Client: The target is an FHA domain protein from Actinomycetaceae: MPVVRLVFDDGVSRDLSGTLVVGRNPSVDPAHRGAELMPIADRQKSVSKTHAALTATPQGLLVEDLRSTNGTVVISADGNPVPVAPGFPIWATDGASVLFGGRRVKVVIR

The starting antibody Fv, numbered sequentially along each chain, is: VH: QVQLVQSGAEVKKPGSSVKVSCKASGGSFGVYGISWVRQAPGQGLEWMGGIIRILGTTNYAQKFQGRVTITADESTSTAYMELSSLRSEDTAVYYCARLNIFRLKFDFWGQGTLVTVSS VL: DIQMTQSPSSLSASVGDRVTITCRASQSISHGLNWYQQKPGKAPKLLIYAASTLQSGVPSRFSGSGSGTDFTLTISSLQPEDFATYYCQQAGLKSTTFGQGTKVEIK

Computed backbone of the complex, before any changes:
Amino acid sequence: MPVVRLVFDDGVSRDLSGTLVVGRNPSVDPAHRGAELMPIADRQKSVSKTHAALTATPQGLLVEDLRSTNGTVVISADGNPVPVAPGFPIWATDGASVLFGGRRVKVVIR
Amino acid sequence: QVQLVQSGAEVKKPGSSVKVSCKASGGSFGVYGISWVRQAPGQGLEWMGGIIRILGTTNYAQKFQGRVTITADESTSTAYMELSSLRSEDTAVYYCARLNIFRLKFDFWGQGTLVTVSS
Amino acid sequence: DIQMTQSPSSLSASVGDRVTITCRASQSISHGLNWYQQKPGKAPKLLIYAASTLQSGVPSRFSGSGSGTDFTLTISSLQPEDFATYYCQQAGLKSTTFGQGTKVEIK
């Protein structure tokens, strides 16, 4: 089973085995009731309270925008951007970056 | 409320350079990109390049590669576009525009800066 | 680079007319197509992004459709303030291109 590691733009890294809901003050999302809620510092005032869900899967990281104000984008390892539409999750594979407002996480899959 | 304010009009001689500023207010300067688009008299819109601070990238249209330099100063929320080796066909209005990288759109535009290149 | 071709280059129409402007990309751009309005002496104004999503504050008489290579901007009932030039844009981060523009003149 592949290990999904998230490397945040502040240098914090963590392994993920389930679903993580990120935001500046996230609350339980009905579609992700068992998810870990991860508050993210929002110095640039660009991250929604409940912004995105990040789920570790065998295919990689599944990224879902939770109707955020500024949106969520997956940037592939080769630099191609894919905006994440609400209700249409996108895969982030090894070396991709996920941006949610002014915050960025790099995806490392081993 | 996002606002982009550009420096004033300039008259330049051929062979010189021009540097146009674009000061952003009311938004997250470090999150969004700033692109530069020019418009020659009676002509369409032409993308020159852009800078995206959160990604640490600067991209240039192939036509302008080598003549244009785009920079930003986050402490003053100001982007700059410098165009060198000016020619008469560089006479145009130069716009800055905010790139919303999450929607891939130019949602806010500066007022434009007329640069006239004449002998 | 992706080439963007608009049709027509110009048109004349009466207030109340339905106006259609087309844009064709030289290769598939999925839904990555924006529309802008520009009035004389003014900066462009975003109307539509992601092919069909209306920008906040834009009147509902404007709509966009299409995907892949063929895209359409429609003004359902032309108003006097809609006299302008309209541009499509292939959206991107590393590179982006605009169509050559369509001038709409009101009789």

Consultant: Every structure and binding outcome here is computed rather than measured.

Client: Judge phenylalanine in place of heavy Ser28, with tryptophan in place of heavy Leu104: does predicted binding drop?

Consultant: Yes, sharply. Ser28 hydrogen-bonds to the backbone of target Gln44, and Leu104 rests on target Pro81 and Pro83. Phenylalanine lacks the hydroxyl and tryptophan may be too bulky, but with no reliable pose, neither can be singled out.

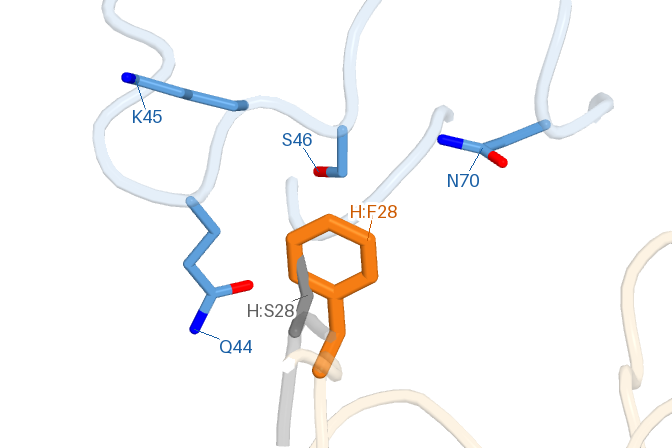
Phenylalanine in place of heavy Ser28 near target Gln44 and Asn70, with old side chain gray, new orange and target residues blue. Each close-up shows one of several predicted models, with close polar atoms joined by dashes; the text follows the consensus of the predictions, so the two can differ.

Client: Does histidine in place of heavy Tyr32, with valine in place of heavy Leu104, sacrifice predicted strength?

Consultant: Yes, much of it, and the complex becomes uncertain. Tyr32 hydrogen-bonds to target Asn70. Both replacements are shorter, so they may fall short of that partner and the prolines.

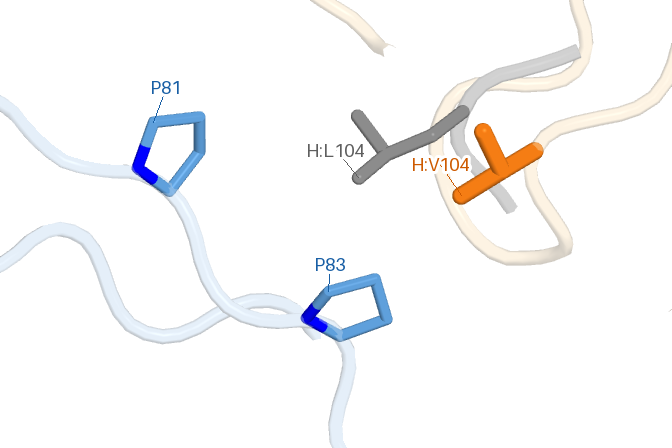
Valine in place of heavy Leu104, with target Pro81 and Pro83.

Client: Is threonine in place of heavy Ile101 better, worse or the same as the reference?

Consultant: Far worse in the prediction, with no dependable pose. Ile101 only grazes target Val73 and Leu99, so its contacts hardly explain this. Perhaps its hydrophobic bulk supports the CDR-H3 loop.

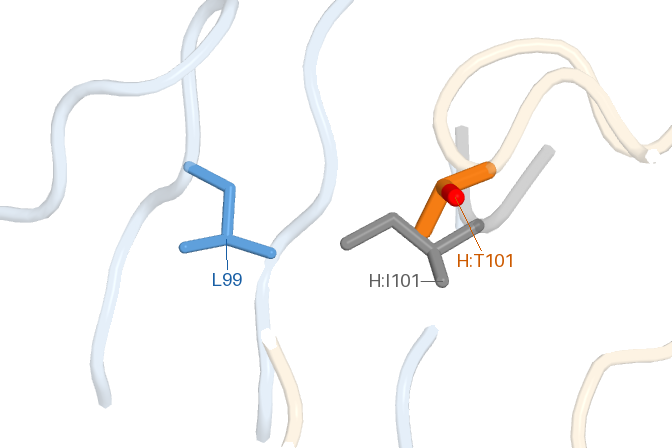
Threonine in place of heavy Ile101, with target Leu99.

Client: Judge phenylalanine in place of heavy Leu104: does modelled binding drop?

Consultant: Yes, it drops. The ring still lies against target Pro81 and Pro83, but light Lys94 loses its hydrogen bond to the backbone of target Asp78. The larger side chain may nudge the neighboring light chain out of position.

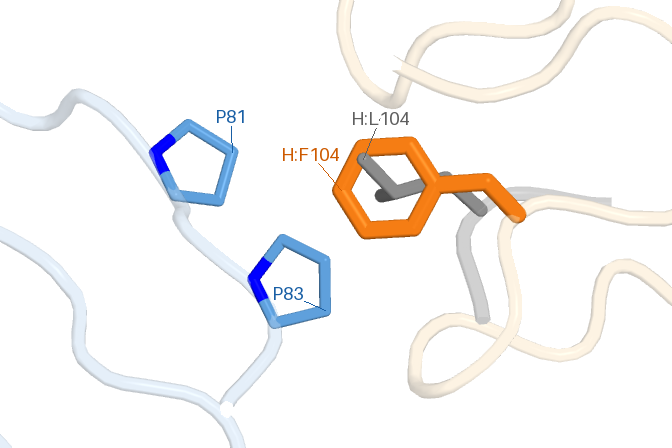
Phenylalanine in place of heavy Leu104, with target Pro81 and Pro83.

Client: Does valine in place of heavy Ile54, with phenylalanine in place of heavy Leu55, cost predicted strength?

Consultant: Yes, heavily, leaving no trustworthy pose. Ile54 sits against target Leu99 and Gly102, its backbone hydrogen-bonding to target Arg104, while Leu55 covers target Ile75 and Leu99. Both replacements stay hydrophobic, which suggests that shape matters too.

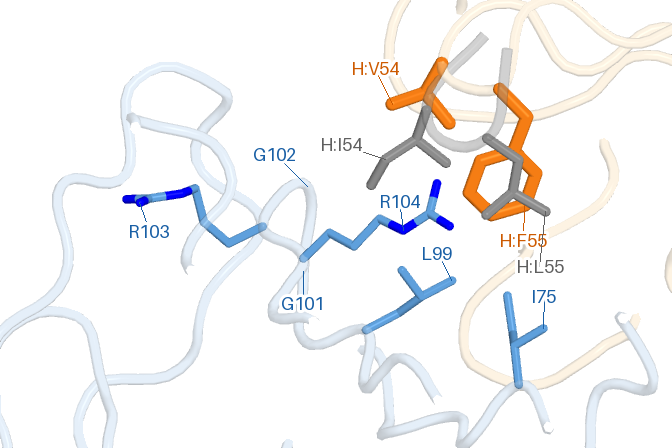
Valine and phenylalanine in place of heavy Ile54 and Leu55, with target Ile75, Leu99 and Arg104.

Client: How does asparagine in place of heavy Tyr32, with serine in place of heavy Ile54, compare with the reference?

Consultant: It is predicted to be far worse, and its placement is unresolved. Asparagine may not reach target Asn70, and small, polar serine offers little to cover target Leu99.

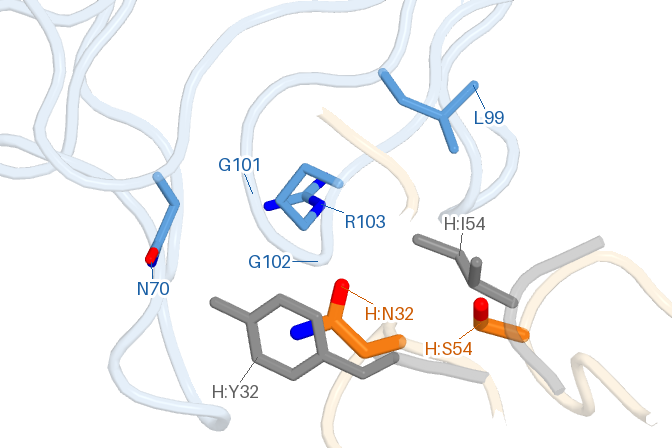
Serine and asparagine in place of heavy Ile54 and Tyr32, overlaid on the earlier design's pose, with target Asn70 and Leu99.

Client: Judge isoleucine in place of heavy Val31, with aspartate in place of heavy Tyr32: does predicted binding fall?

Consultant: Yes, steeply. Ile31 keeps valine's contacts with target Gln44 and Gly102 and adds Gly101. Asp32 loses the bond to target Asn70 and finds no lasting partner, making it the likelier cause, though the changes come together.

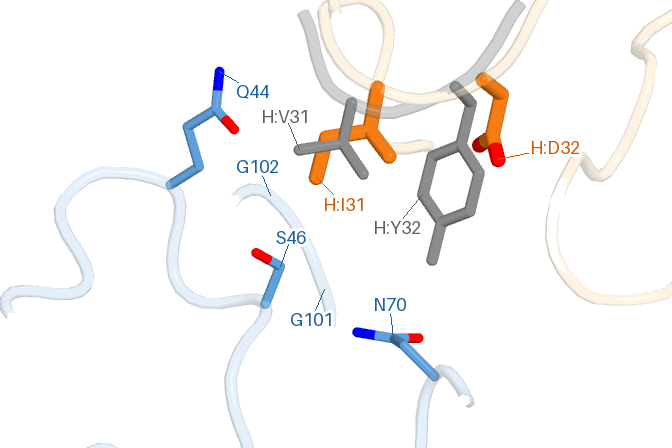
Isoleucine and aspartate in place of heavy Val31 and Tyr32, with target Gln44, Asn70 and Gly102.

Client: Does serine in place of heavy Gly30, with asparagine in place of heavy Tyr32, sacrifice computed strength?

Consultant: Yes, a great deal, and no convincing pose emerges. Gly30 only brushes target Gln44. Serine might restrict the loop's backbone, while asparagine again removes the tyrosine that reaches target Asn70.

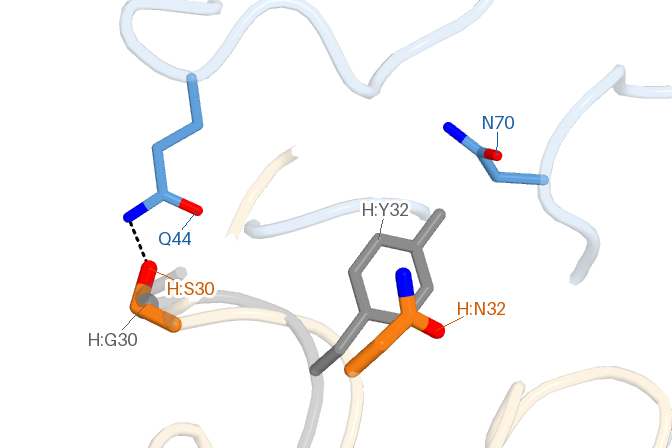
Serine and asparagine in place of heavy Gly30 and Tyr32, with target Gln44 and Asn70.

Client: Is leucine in place of heavy Tyr32, with phenylalanine in place of heavy Leu55, better, worse or the same?

Consultant: Much worse, as modelled, with the arrangement in doubt. Leucine's side chain cannot hydrogen-bond to target Asn70, and a rigid ring may fit poorly against target Ile75 and Leu99.

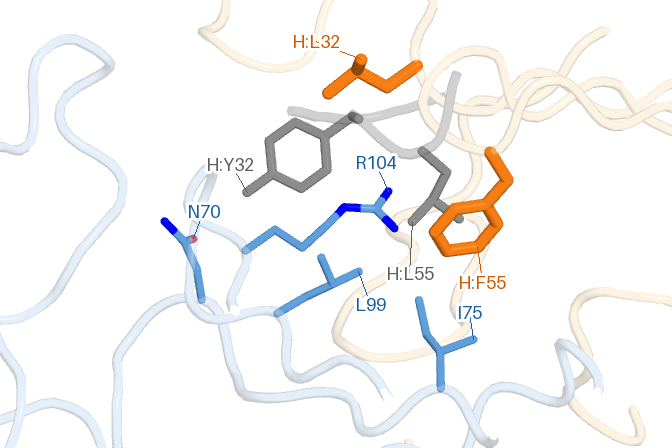
Phenylalanine and leucine in place of heavy Leu55 and Tyr32, with target Asn70, Ile75 and Leu99.

Client: Judge isoleucine in place of heavy Leu55, with serine in place of heavy Ile101: does expected binding drop?

Consultant: Yes, severely, with no reliable complex. Isoleucine branches earlier than leucine, possibly disturbing the fit at target Ile75 and Leu99. Serine, like threonine before it, makes position 101 smaller and polar, which might suffice alone.

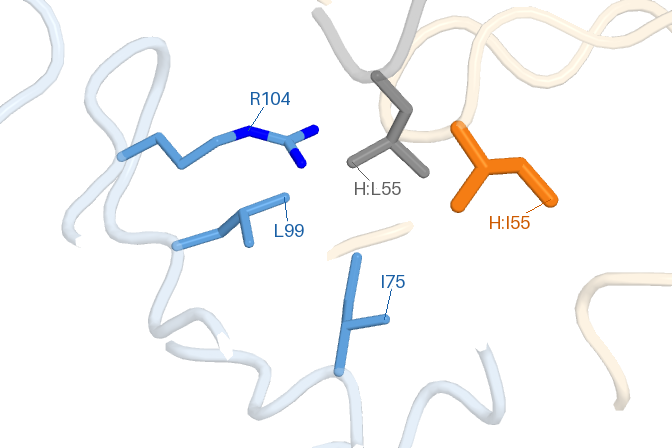
Isoleucine in place of heavy Leu55, with target Ile75, Leu99 and Arg104.

Client: Does leucine in place of heavy Phe102 sacrifice predicted strength?

Consultant: Yes, greatly, and the pose becomes uncertain. Phe102 lies along the target from Asn70 through Gly71 and Thr72 to Val73, also meeting Leu99 and Gly101. Glycines leave backbone exposed, a surface that a flat ring probably covers better than leucine.

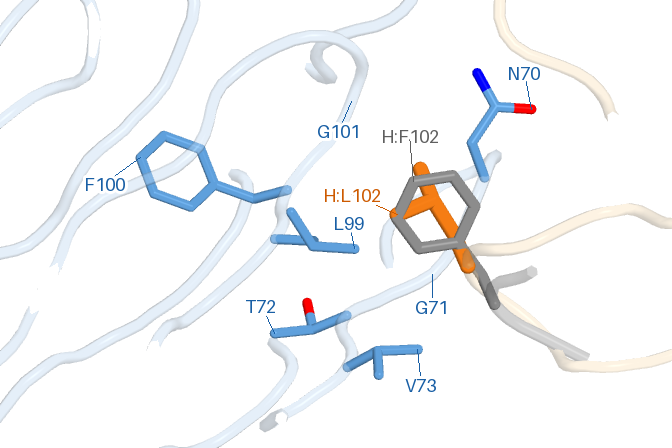
Leucine in place of heavy Phe102, with target Asn70 through Val73, Leu99 and Gly101.

Client: How does isoleucine in place of heavy Val31, with aspartate in place of heavy Gly56, compare with the reference?

Consultant: It is predicted to bind better and becomes the reference. Ile31 touches target Gln44 and Gly102, as valine does, and position 56 has no steady target contact either way. The contacts neither explain the gain nor show which change supplies it.

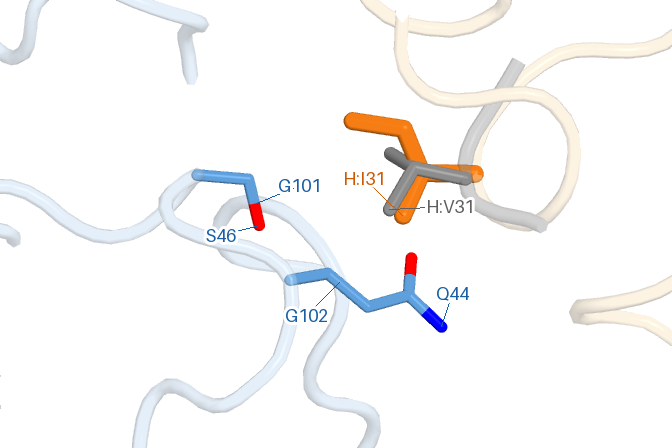
Isoleucine in place of heavy Val31, with target Gln44, Ser46 and Gly102.

Client: Judge tyrosine in place of light His31: does predicted binding drop?

Consultant: No, it climbs, and this design is the new reference. Histidine has no lasting target contact, whereas tyrosine settles against target Val82 and Pro83. Its larger ring probably extends coverage of this nonpolar strand, since aromatic faces pair well with proline.

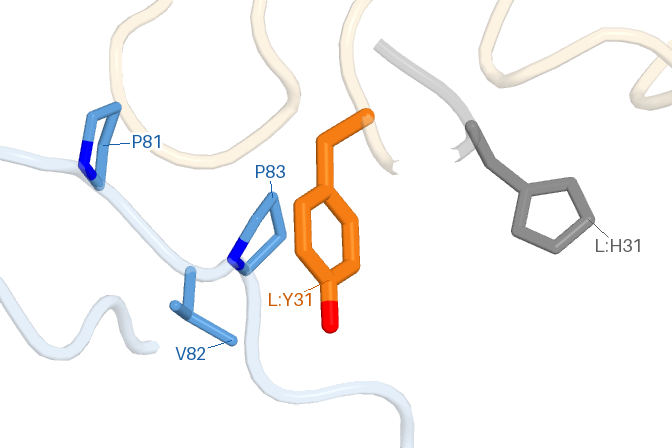
Tyrosine in place of light His31, with target Pro81, Val82 and Pro83.

Client: Does aspartate in place of heavy Tyr32, with phenylalanine in place of light Tyr31, sacrifice modelled strength?

Consultant: Yes, it weakens. Light Phe31 keeps the contacts with target Val82 and Pro83, while heavy Asp32 again loses the bond to target Asn70. That points toward the aspartate, though light Tyr31's hydroxyl could matter too.

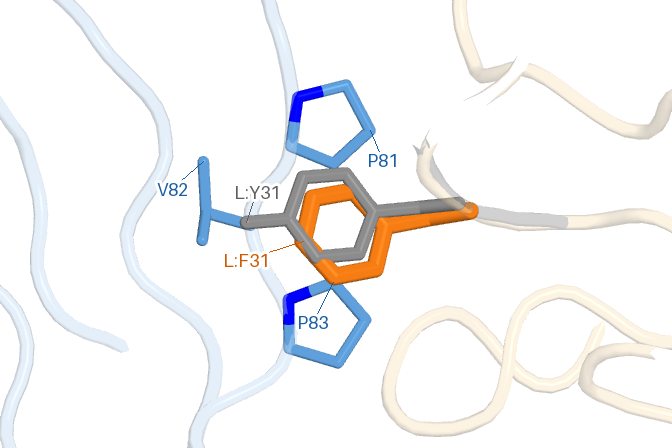
Phenylalanine in place of light Tyr31, with target Pro81, Val82 and Pro83.

Client: Is tyrosine in place of heavy Ile54, with arginine in place of light Tyr31, better, worse or the same?

Consultant: Far worse, by prediction. Heavy Tyr54 still meets target Leu99 and Gly102, even adding a hydrogen bond to Gly102's backbone. But light Arg31 loses hold of target Val82 and Pro83, and heavy Phe102 loses target Thr72. The new bond apparently cannot offset the lost packing.

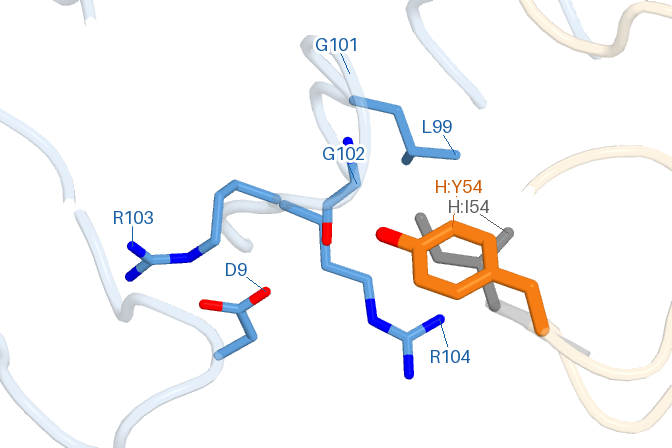
Tyrosine in place of heavy Ile54, with target Leu99, Gly102 and Arg104.

Client: Judge glutamate in place of light Tyr31: does computed binding drop?

Consultant: Yes, steeply. Glutamate loses target Val82 and only skims Pro83. A charged group that favors water is probably a poor substitute for a ring on this nonpolar surface.

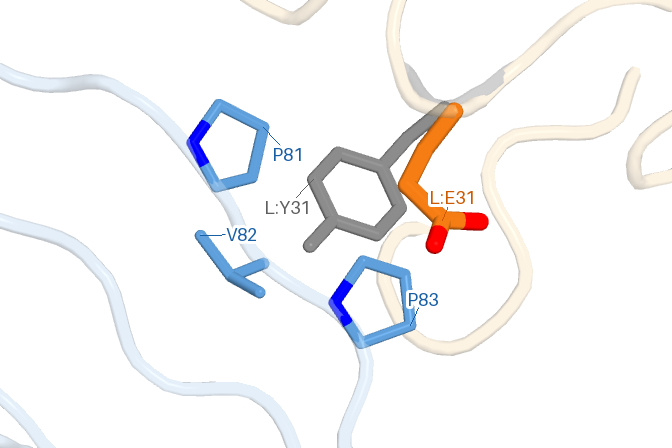
Glutamate in place of light Tyr31, with target Pro81, Val82 and Pro83.

Client: Does tryptophan in place of heavy Phe102, with asparagine in place of heavy Leu104, sacrifice predicted strength?

Consultant: Yes, much of it, leaving no credible pose. Tryptophan may overfill the site around target Gly71 and Leu99, while asparagine brings a polar amide to the target prolines. Either could be responsible.

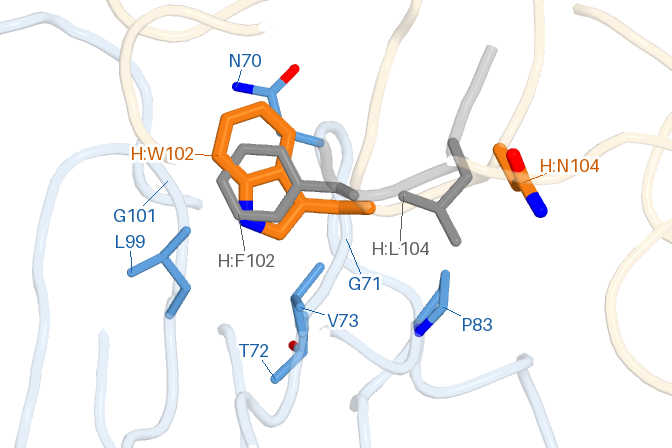
Tryptophan and asparagine in place of heavy Phe102 and Leu104, with target Gly71, Pro83 and Leu99.

Client: How does phenylalanine in place of light Leu33, with leucine in place of light Ala91, compare with the reference?

Consultant: Predicted binding is better, so both changes stay. Neither position steadily touches the target, before or after. Elsewhere, heavy Ile31 gains target Ser46 and heavy Leu55 loses target Ile75. The added bulk may reposition the loops, but the contacts give no clear explanation.

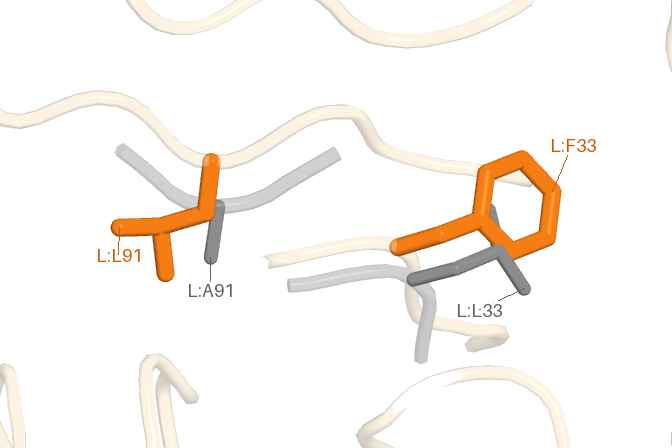
Phenylalanine and leucine in place of light Leu33 and Ala91, with no target residue near enough to draw.

Client: Which design is best overall?

Consultant: That last one, with a confidently modelled interface and far better predicted binding than the start. It carries heavy Ile31 and Asp56, and light Tyr31, Phe33 and Leu91: VH: QVQLVQSGAEVKKPGSSVKVSCKASGGSFGIYGISWVRQAPGQGLEWMGGIIRILDTTNYAQKFQGRVTITADESTSTAYMELSSLRSEDTAVYYCARLNIFRLKFDFWGQGTLVTVSS VL: DIQMTQSPSSLSASVGDRVTITCRASQSISYGFNWYQQKPGKAPKLLIYAASTLQSGVPSRFSGSGSGTDFTLTISSLQPEDFATYYCQQLGLKSTTFGQGTKVEIK

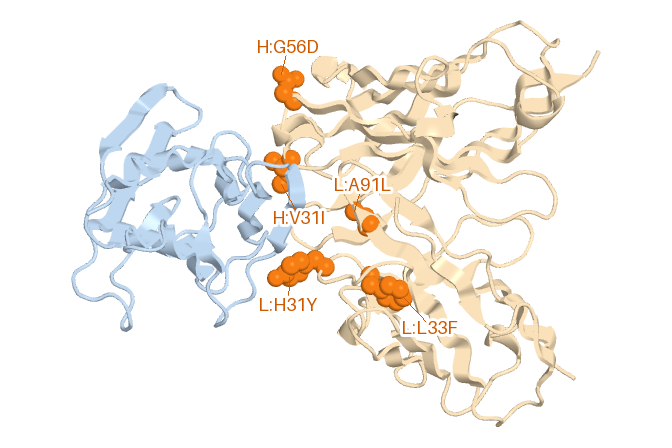
The final complex, target pale blue and binder pale orange, with side chains that differ from the start as orange spheres.

Client: What does this target want from a binder?

Consultant: The predictions favor closely fitted hydrophobic side chains. Heavy Phe102 covers target Asn70 through Val73, Leu99 and Gly101, with hydrophobic heavy Ile101 beside it. Aliphatic heavy Ile54 and Leu55 share target Leu99, and heavy Ile31 meets target Gln44, Ser46 and Gly102.

Along target Pro81 to Pro83, they favor leucines at heavy 104 and light 93 and an aromatic ring at light 31, with tyrosine the best supported. Light Lys94 adds a hydrogen bond to target Asp78's backbone. Heavy Tyr32 seems worth keeping, although it is only ever replaced alongside another change and its bond to target Asn70 is not among the final contacts.

They disfavor charge at light 31, small polar residues at heavy 101, losing the ring at heavy 102, and extra bulk at heavy 104.